Engineer: The target is a helix-turn-helix DNA-binding protein, perhaps a single domain of it: MVHMTETKTAAPTFLTLADIARVIGVGIDSMRVYHQRASRNRRANAPKPGDLPAPDETFGRSPVWSAETVTEWIASRPGRGAGGGRPPRQA
The binder is a nanobody, and it starts as: EVQLVESGGGLVQAGGSLRLSCAASGSISDDAVMGWYRQAPGKQRVVVASILSDDLIYYSNSVKGRFTISRDNAKNTVYLQMNSLKPEDTAVYYCWLRDQGSPPYWGQGTQVTVSS

This is the structural model for those sequences.
């Protein structure tokens, strides 16, 4: 068994749509829709809150996002619930 | 509903170490995304490290090689081991998690102060 440990100086980890779908627990078809809508909104100069951000790179014509981009997107997406929302500000 | 309780912050000399803990109360899935953000005075809150999945761990460039994030699923706890601390690491550190289908949960924040 090969253990892939991230090296302390390695290049950024990139995620495909399938990786992001797995991380947030949705089907790949849903992720494709999210990507297509966000891309259309950006082309129309009308981005919406919660849109999947633009890909950071393209590998063999496949869009990919850095782990940083995905983390920030997941943390900032709109949501509801007790204690939810943006983190509290320091006074 | 999930509540997050952070601990381990404090005052430390440059070059020193601290270990932050964030215990989650309530039921969370094994595939929840968990991480740490920090906010320095007058700055925006920024990501420090996250566990996106079992095999996907992210560190910001400023902490790579010095900080280690880990998770103990039996205790529903995430840790941030901070070594070789620098004055620019001074910030309020927030733990954070997001389970699938729910909004994100945030801790109250714990102050880390690194003096030269």
């Amino acid at each position: 068994m090969v253990h892939m440990t991230e090296t302390k100086t390695a290049a950024p980890t990139f995620l495909t749509l399938a990786d992001i779908a797995r991380v947030i627990g949705v089907g790949i078809d849903s992720m494709r829709v999210y990507h297509q809508r966000a891309s259309r909104n950006r082309r129309a100069n009308a981005p919406k809150p919660g849109d999947l951000p633009a890909p950071d790179e393209t590998f063999g014509r496949s869009p990919v996002w850095s782990a940083e981009t995905v983390t920030e997107w997941i943390a900032s997406r709109p949501g509801r619930g007790a204690g939810g929302g943006r983190p509290p500000r320091q006074a | 509903e999930v509540q997050l309780v952070e601990s381990g912050g404090g005052l430390v000399q440059a070059g020193g170490s601290l270990r932050l803990s964030c215990a989650a109360s309530g039921s969370i899935s094994d595939d929840a995304v968990m991480g740490w953000y920090r906010q320095a005075p007058g700055k925006q809150r920024v990501v420090v490290a996250s566990i996106l999945s079992d095999d996907l761990i992210y560190y910001s460039n400023s902490v790579k090689g010095r900080f280690t994030i880990s998770r103990d699923n039996a205790k529903n706890t995430v840790y941030l081991q901070m070594n070789s601390l620098k004055p620019e690491d001074t910030a309020v550190y927030y733990c954070w998690l997001r389970d699938q289908g729910s909004p994100p949960y945030w801790g109250q924040g714990t102050q880390v102060t690194v003096s030269s």
Both chains are numbered sequentially from the first residue shown. Where does the nanobody sit?

Analyst: Mostly on two target helices, one around Arg22 to Ile24 and one from Ala67 to Ala75, plus nearby loops. In the starting model, binder Leu52 packs against target Val23, Leu56 against Leu15, and Tyr58 against Ala67 and Glu68. Ser50 hydrogen-bonds to Thr71. From CDR3, Trp96 covers Ile74 and Ala75, while Arg98 reaches the end of that helix. The poses and the binding effects alike are computed, not measured, and could be wrong.

Engineer: The first edit is R98Y, in CDR3. What happens when that arginine becomes tyrosine?

Analyst: Predicted affinity decreases, so the starting design remains the running best. Arg98 hydrogen-bonds to the backbone of target Ile74, Arg77 and Pro78, and packs on Ile74. Its weakness is a positive charge close to Arg77, which tyrosine removes. Yet the model finds no reliable placement for the tyrosine variant. The likely cost is the loss of arginine's several hydrogen bonds.

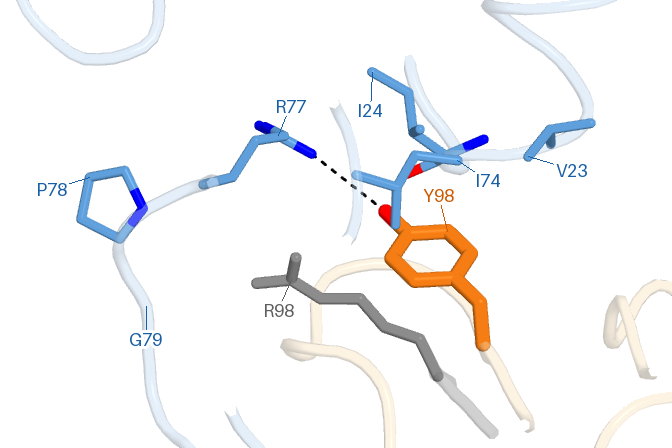
R98Y, with the old side chain in gray, the new one in orange and the target's residues in blue, including Ile74, Arg77 and Pro78. Only one of the repeated predictions is pictured each time, with dashes for its possible hydrogen bonds; the text goes by what most predictions agree on, which may be fewer bonds.

Engineer: Next is I28V in CDR1, which trims one nonpolar side chain to a slightly smaller one.

Analyst: This one brings a predicted gain, and Val28 is carried forward. Neither the isoleucine nor the valine makes a steady contact with the target, so the contacts don't explain the result. An effect inside the nanobody is possible, but nothing here shows one.

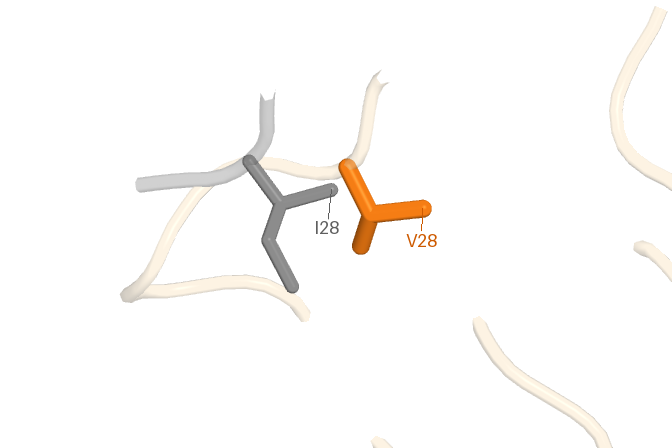
I28V, with no target residue close enough to be drawn.

Engineer: On that background, try S50L in CDR2: a small polar side chain becomes a larger greasy one.

Analyst: The modelled interaction gets much weaker, and Ser50 stays. Serine packs on target Thr71 and hydrogen-bonds to it. Leucine's side chain cannot form that bond, which probably matters here, and the model no longer places the binder dependably.

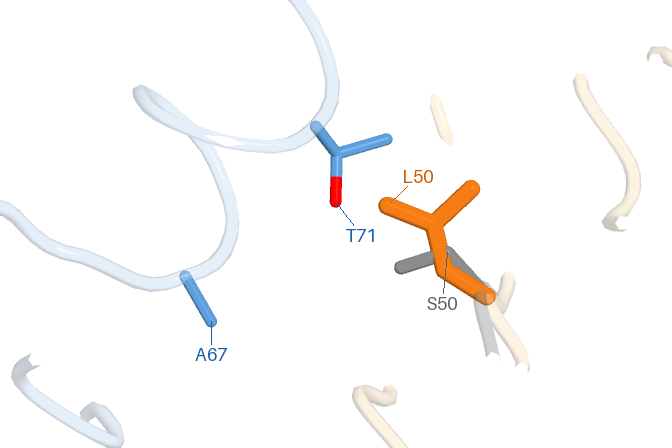
S50L, laid onto the earlier design's pose, with target residues Ala67 and Thr71.

Engineer: Now three edits together: L52Y + L56D in CDR2 and Q100W in CDR3.

Analyst: By the model, this variant is far less likely to bind, so the running best doesn't change. Before the edits, Leu52 packs on target Val23 and Ala67, Leu56 packs on Leu15, and Gln100 packs on Gly25 and hydrogen-bonds to its backbone. None of these contacts can be relied on afterwards. Putting a charged aspartate beside nonpolar Leu15 looks unfavorable, but the step can't say which edit does the damage.

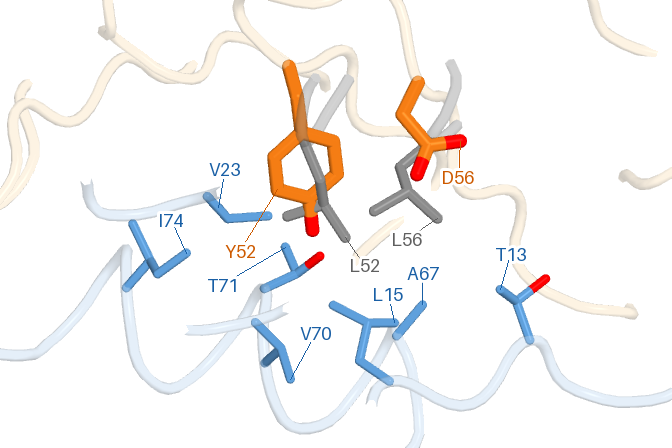
L52Y and L56D, laid onto the earlier design's pose, with target residues including Leu15, Val23 and Ala67.

Engineer: Back to position 98, with R98Q. Glutamine is polar but uncharged.

Analyst: A large predicted loss; Arg98 stays. The arginine still hydrogen-bonds to the backbone of Ile74, Arg77 and Pro78, and it packs on Ile74 and Arg77. Glutamine can also hydrogen-bond, but it is shorter and probably can't cover the same ground. No dependable pose emerges for it.

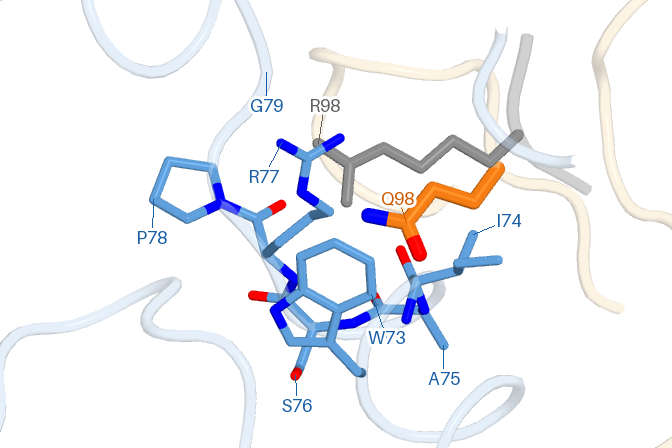
R98Q, laid onto the earlier design's pose, with target residues including Ile74, Arg77 and Pro78.

Engineer: Another triple: Y58H in CDR2, with Q100W + G101N in CDR3.

Analyst: Predicted affinity decreases sharply, and all three edits are dropped. Tyr58 packs on target Ala67 and Glu68, Gln100 holds Gly25, and Gly101 only grazes Arg80 and Gly81. The variant has no trustworthy arrangement to replace them. Histidine offers a smaller aromatic surface than tyrosine, which may contribute, but the three effects can't be separated.

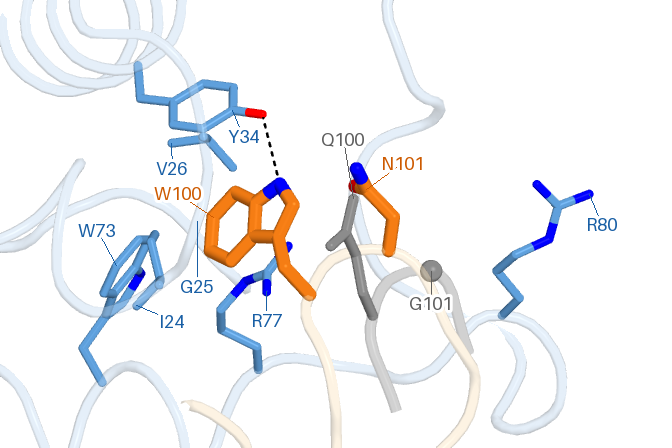
Q100W and G101N, with target residues including Gly25, Arg77 and Arg80.

Engineer: What about G101F alone, a bulky aromatic in place of glycine?

Analyst: The modelled interaction gets weaker, so Gly101 is kept. Phenylalanine does gain something visible, since it packs on target Arg80 where glycine made only slight contact. That extra contact doesn't translate into a better prediction. Perhaps the bulk costs more than it earns, though the contacts don't show where.

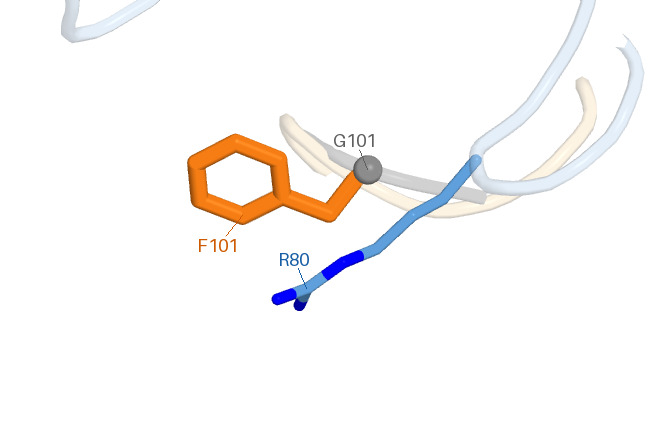
G101F, with target residue Arg80.

Engineer: Then L52K + Y58S in CDR2, plus P103S in CDR3.

Analyst: Much less likely to bind, by the model, and the running best stands. Leu52 sits on Val23 and Ala67, Tyr58 on Ala67 and Glu68, and Pro103 lightly touches Ala82. With the edits, no stable set of contacts can be assigned. A charged lysine is a poor match for the nonpolar surface under Leu52, and serine is far smaller than tyrosine; either could hurt, and the step doesn't separate them.

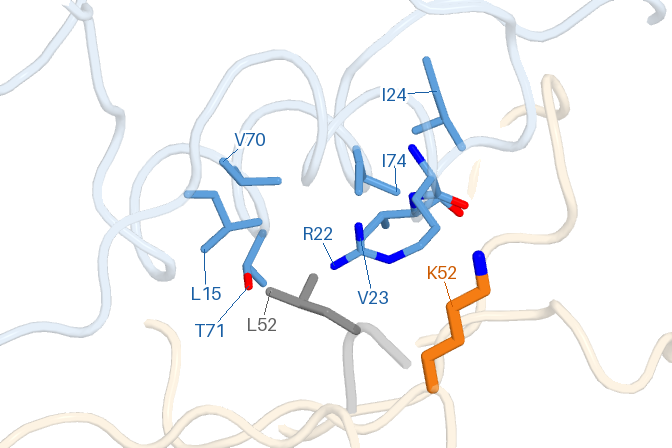
L52K, laid onto the earlier design's pose, with target residues including Val23, Ile24 and Val70.

Engineer: Next, V33N in CDR1 with S50R + L56A in CDR2.

Analyst: Another large predicted loss, and none of the three is kept. Val33 packs on target Ile74, Ser50 bonds to Thr71, and Leu56 packs on Leu15. The variant's pose is too uncertain to show what replaces them. Two of the edits reduce nonpolar character next to nonpolar target residues, a plausible cause, but the blame remains shared.

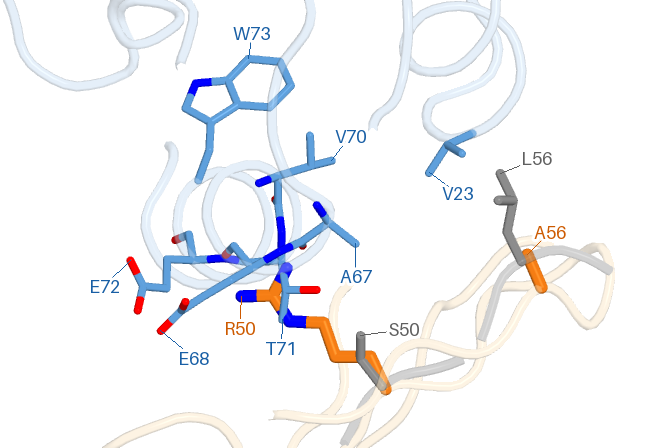
S50R and L56A, laid onto the earlier design's pose, with target residues including Ala67, Val70 and Thr71.

Engineer: L52Y appeared earlier in a group. What does it do by itself?

Analyst: Alone, it still lowers predicted affinity by a large margin, so Leu52 stays. This shows that L52Y is harmful without any help from the edits that came with it before. Leucine packs on Val23 and Ala67, and the tyrosine variant has no pose worth trusting. Tyrosine is larger and carries a polar group, so it probably suits this nonpolar patch less well.

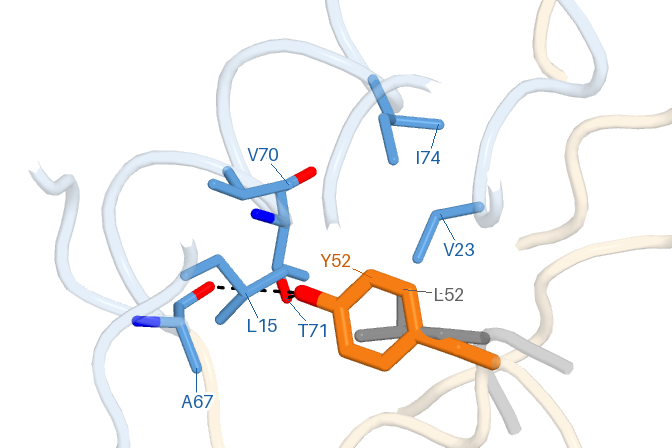
L52Y, with target residues including Val23, Ala67 and Val70.

Engineer: And L56I, which keeps the same size and greasiness but changes the shape?

Analyst: Predicted affinity increases, and Ile56 joins the running best. Isoleucine keeps the packing on target Leu15. Elsewhere, binder Leu52 gains contact with Val70, while Gln100 loses its hydrogen bond to the backbone of Gly25. Keeping a nonpolar side chain against Leu15 fits the result, though it doesn't explain why isoleucine does better than leucine.

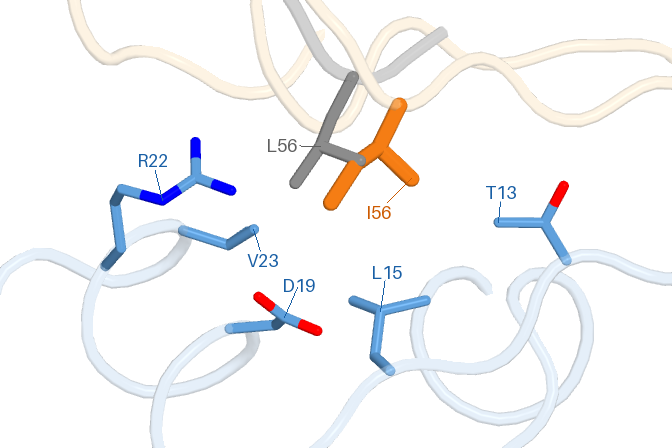
L56I, with target residues including Thr13, Leu15 and Val23.

Engineer: Push that position further: I56Y, together with S102A + Y105S in CDR3.

Analyst: The modelled interaction becomes far weaker, so Ile56 remains. On paper, Tyr56 does more: it packs on target Thr13, Leu15 and Asp19 and hydrogen-bonds to Asp19. Position 102 grazes Gly79 before and after, and position 105 has no steady contact either way. The contacts therefore don't explain the drop, and any of the three edits could be behind it.

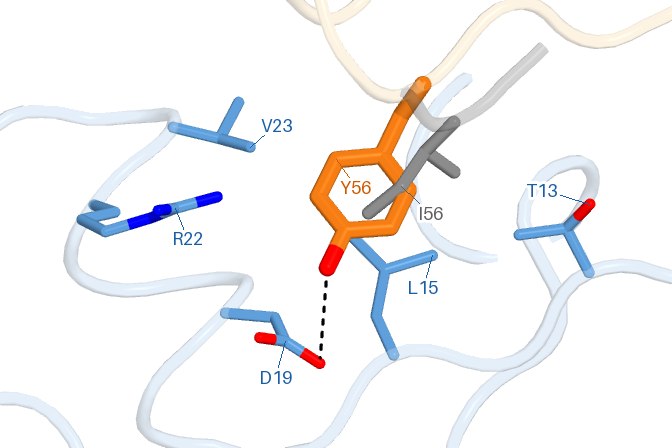
I56Y, with target residues including Thr13, Leu15 and Asp19.

Engineer: R98Y returns, now with D31I in CDR1 and S102G in CDR3.

Analyst: This time there is a predicted gain, and all three edits are carried forward. Tyr98 packs on target Ile24 and Ile74 and hydrogen-bonds to Arg77, replacing arginine's backbone bonds. Ile31 lightly touches Val23, where Asp31 had no steady contact; position 102 loses its slight touch on Gly79. The whole pose shifts: Pro104 and Trp106 now pack on Ala75, while Val33 loses Ile74 and Leu52 loses Thr71. An uncharged aromatic plausibly suits a site with two isoleucines and an arginine. Still, R98Y lost on its own earlier, so its value seems to depend on its surroundings, and the gain belongs to the group.

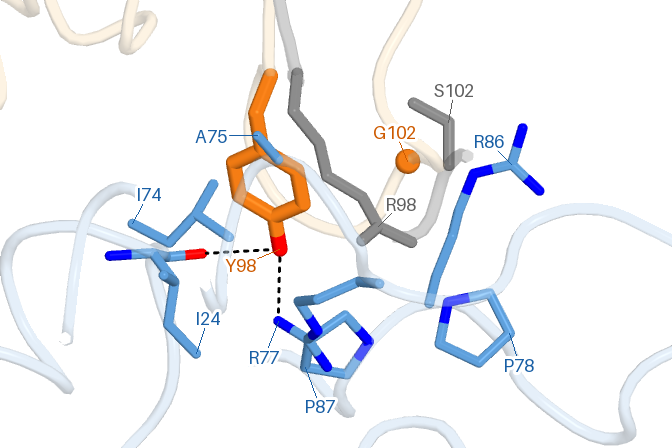
R98Y and S102G, with target residues including Ile24, Ile74 and Arg77.

Engineer: Does the new tyrosine matter? Test it with Y98Q.

Analyst: Apparently so: predicted affinity falls by a large margin, and Tyr98 stays. Gln98 still packs on Ile24 and Ile74 and hydrogen-bonds to the backbone of Ile24, but the bond to Arg77 is gone. The pose also moves, with Pro104 leaving Ala75 for Gly79. Losing the aromatic ring is a likely part of the cost.

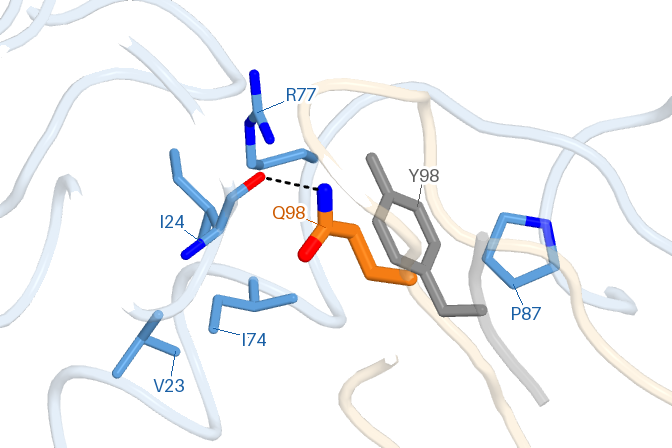
Y98Q, with target residues including Ile24, Ile74 and Arg77.

Engineer: Now S53G in CDR2 with G102Y + P103S in CDR3.

Analyst: A predicted loss, so the running best holds. Position 53 trades a light touch on target Arg22 for one on Val23, and position 102 has no steady contact as glycine or tyrosine. Pro103 packs on Gly79, whereas Ser103 only brushes Arg77 and Pro78, in a shifted pose. That weaker contact may contribute, but the edits aren't separated.

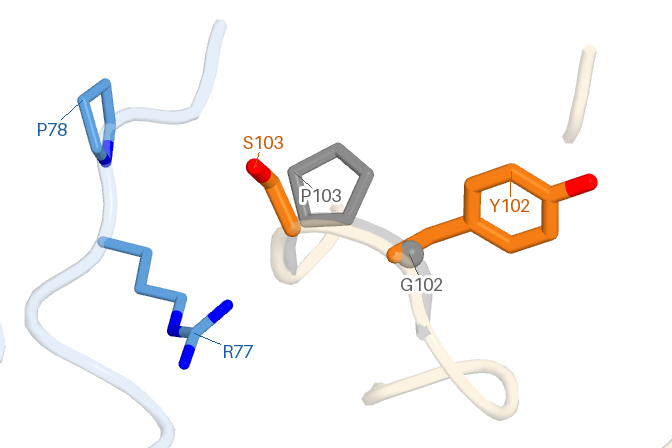
P103S and G102Y, with the old binder laid onto the new pose, and target residues Arg77 and Pro78.

Engineer: Next, three acidic positions: D30S in CDR1, D54E in CDR2 and D99N in CDR3.

Analyst: The variant is more likely to bind, by the model, and all three edits are carried forward. None of these positions makes a steady target contact before or after. What changes is next door: Gln100 again packs on Gly25 and hydrogen-bonds to its backbone. That may help, but the contacts don't show how the edits bring it about, or which one matters.

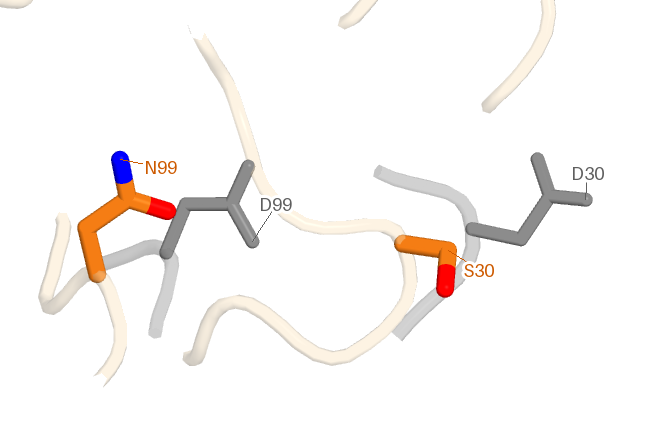
D30S and D99N, with no target residue close enough to be drawn.

Engineer: Which design is the best overall?

Analyst: The one from that last step, with a large predicted gain over the start: EVQLVESGGGLVQAGGSLRLSCAASGSVSSIAVMGWYRQAPGKQRVVVASILSEDIIYYSNSVKGRFTISRDNAKNTVYLQMNSLKPEDTAVYYCWLYNQGGPPYWGQGTQVTVSS
It carries I28V, D30S, D31I, D54E, L56I, R98Y, D99N and S102G. The model is only moderately confident in its interface.

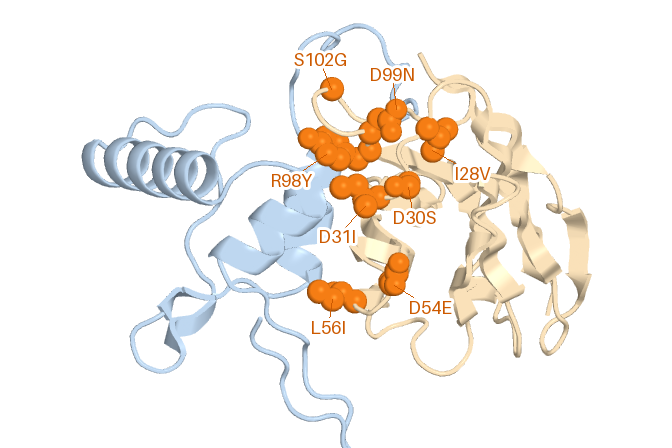
The whole final complex, with the target in pale blue, the binder in pale orange, and the side chains that differ from the start as orange spheres.

Engineer: So what does this target want from a binder?

Analyst: The predictions favor a nonpolar core in CDR2. Position 52 wants leucine against Val23, Ala67 and Val70: tyrosine fails alone, and lysine fails within a group. Position 56 wants a nonpolar side chain on Leu15, with isoleucine ahead of leucine; aspartate, alanine and tyrosine all appear only in losing groups.

Beside that core, the site wants small, polar Ser50 for Thr71. Leucine there fails alone, and arginine fails in company. Tyr58 is best kept on Ala67 and Glu68, since histidine and serine both sit in losing groups.

In CDR3, position 98 depends on context. Arginine serves the early design, tyrosine serves the later one, and glutamine loses heavily in both. Gln100 suits Gly25, while tryptophan there occurs only in failed groups. Gly101 is better left small, and Pro103 left alone, though the evidence on proline comes only from grouped edits. Trp96 and Trp106 pack on Ala75 in the final model, but neither is tested.

Two cautions remain. More contacts don't guarantee a better prediction, as G101F shows. And edits away from the interface can accompany gains that the contacts can't explain, as I28V does.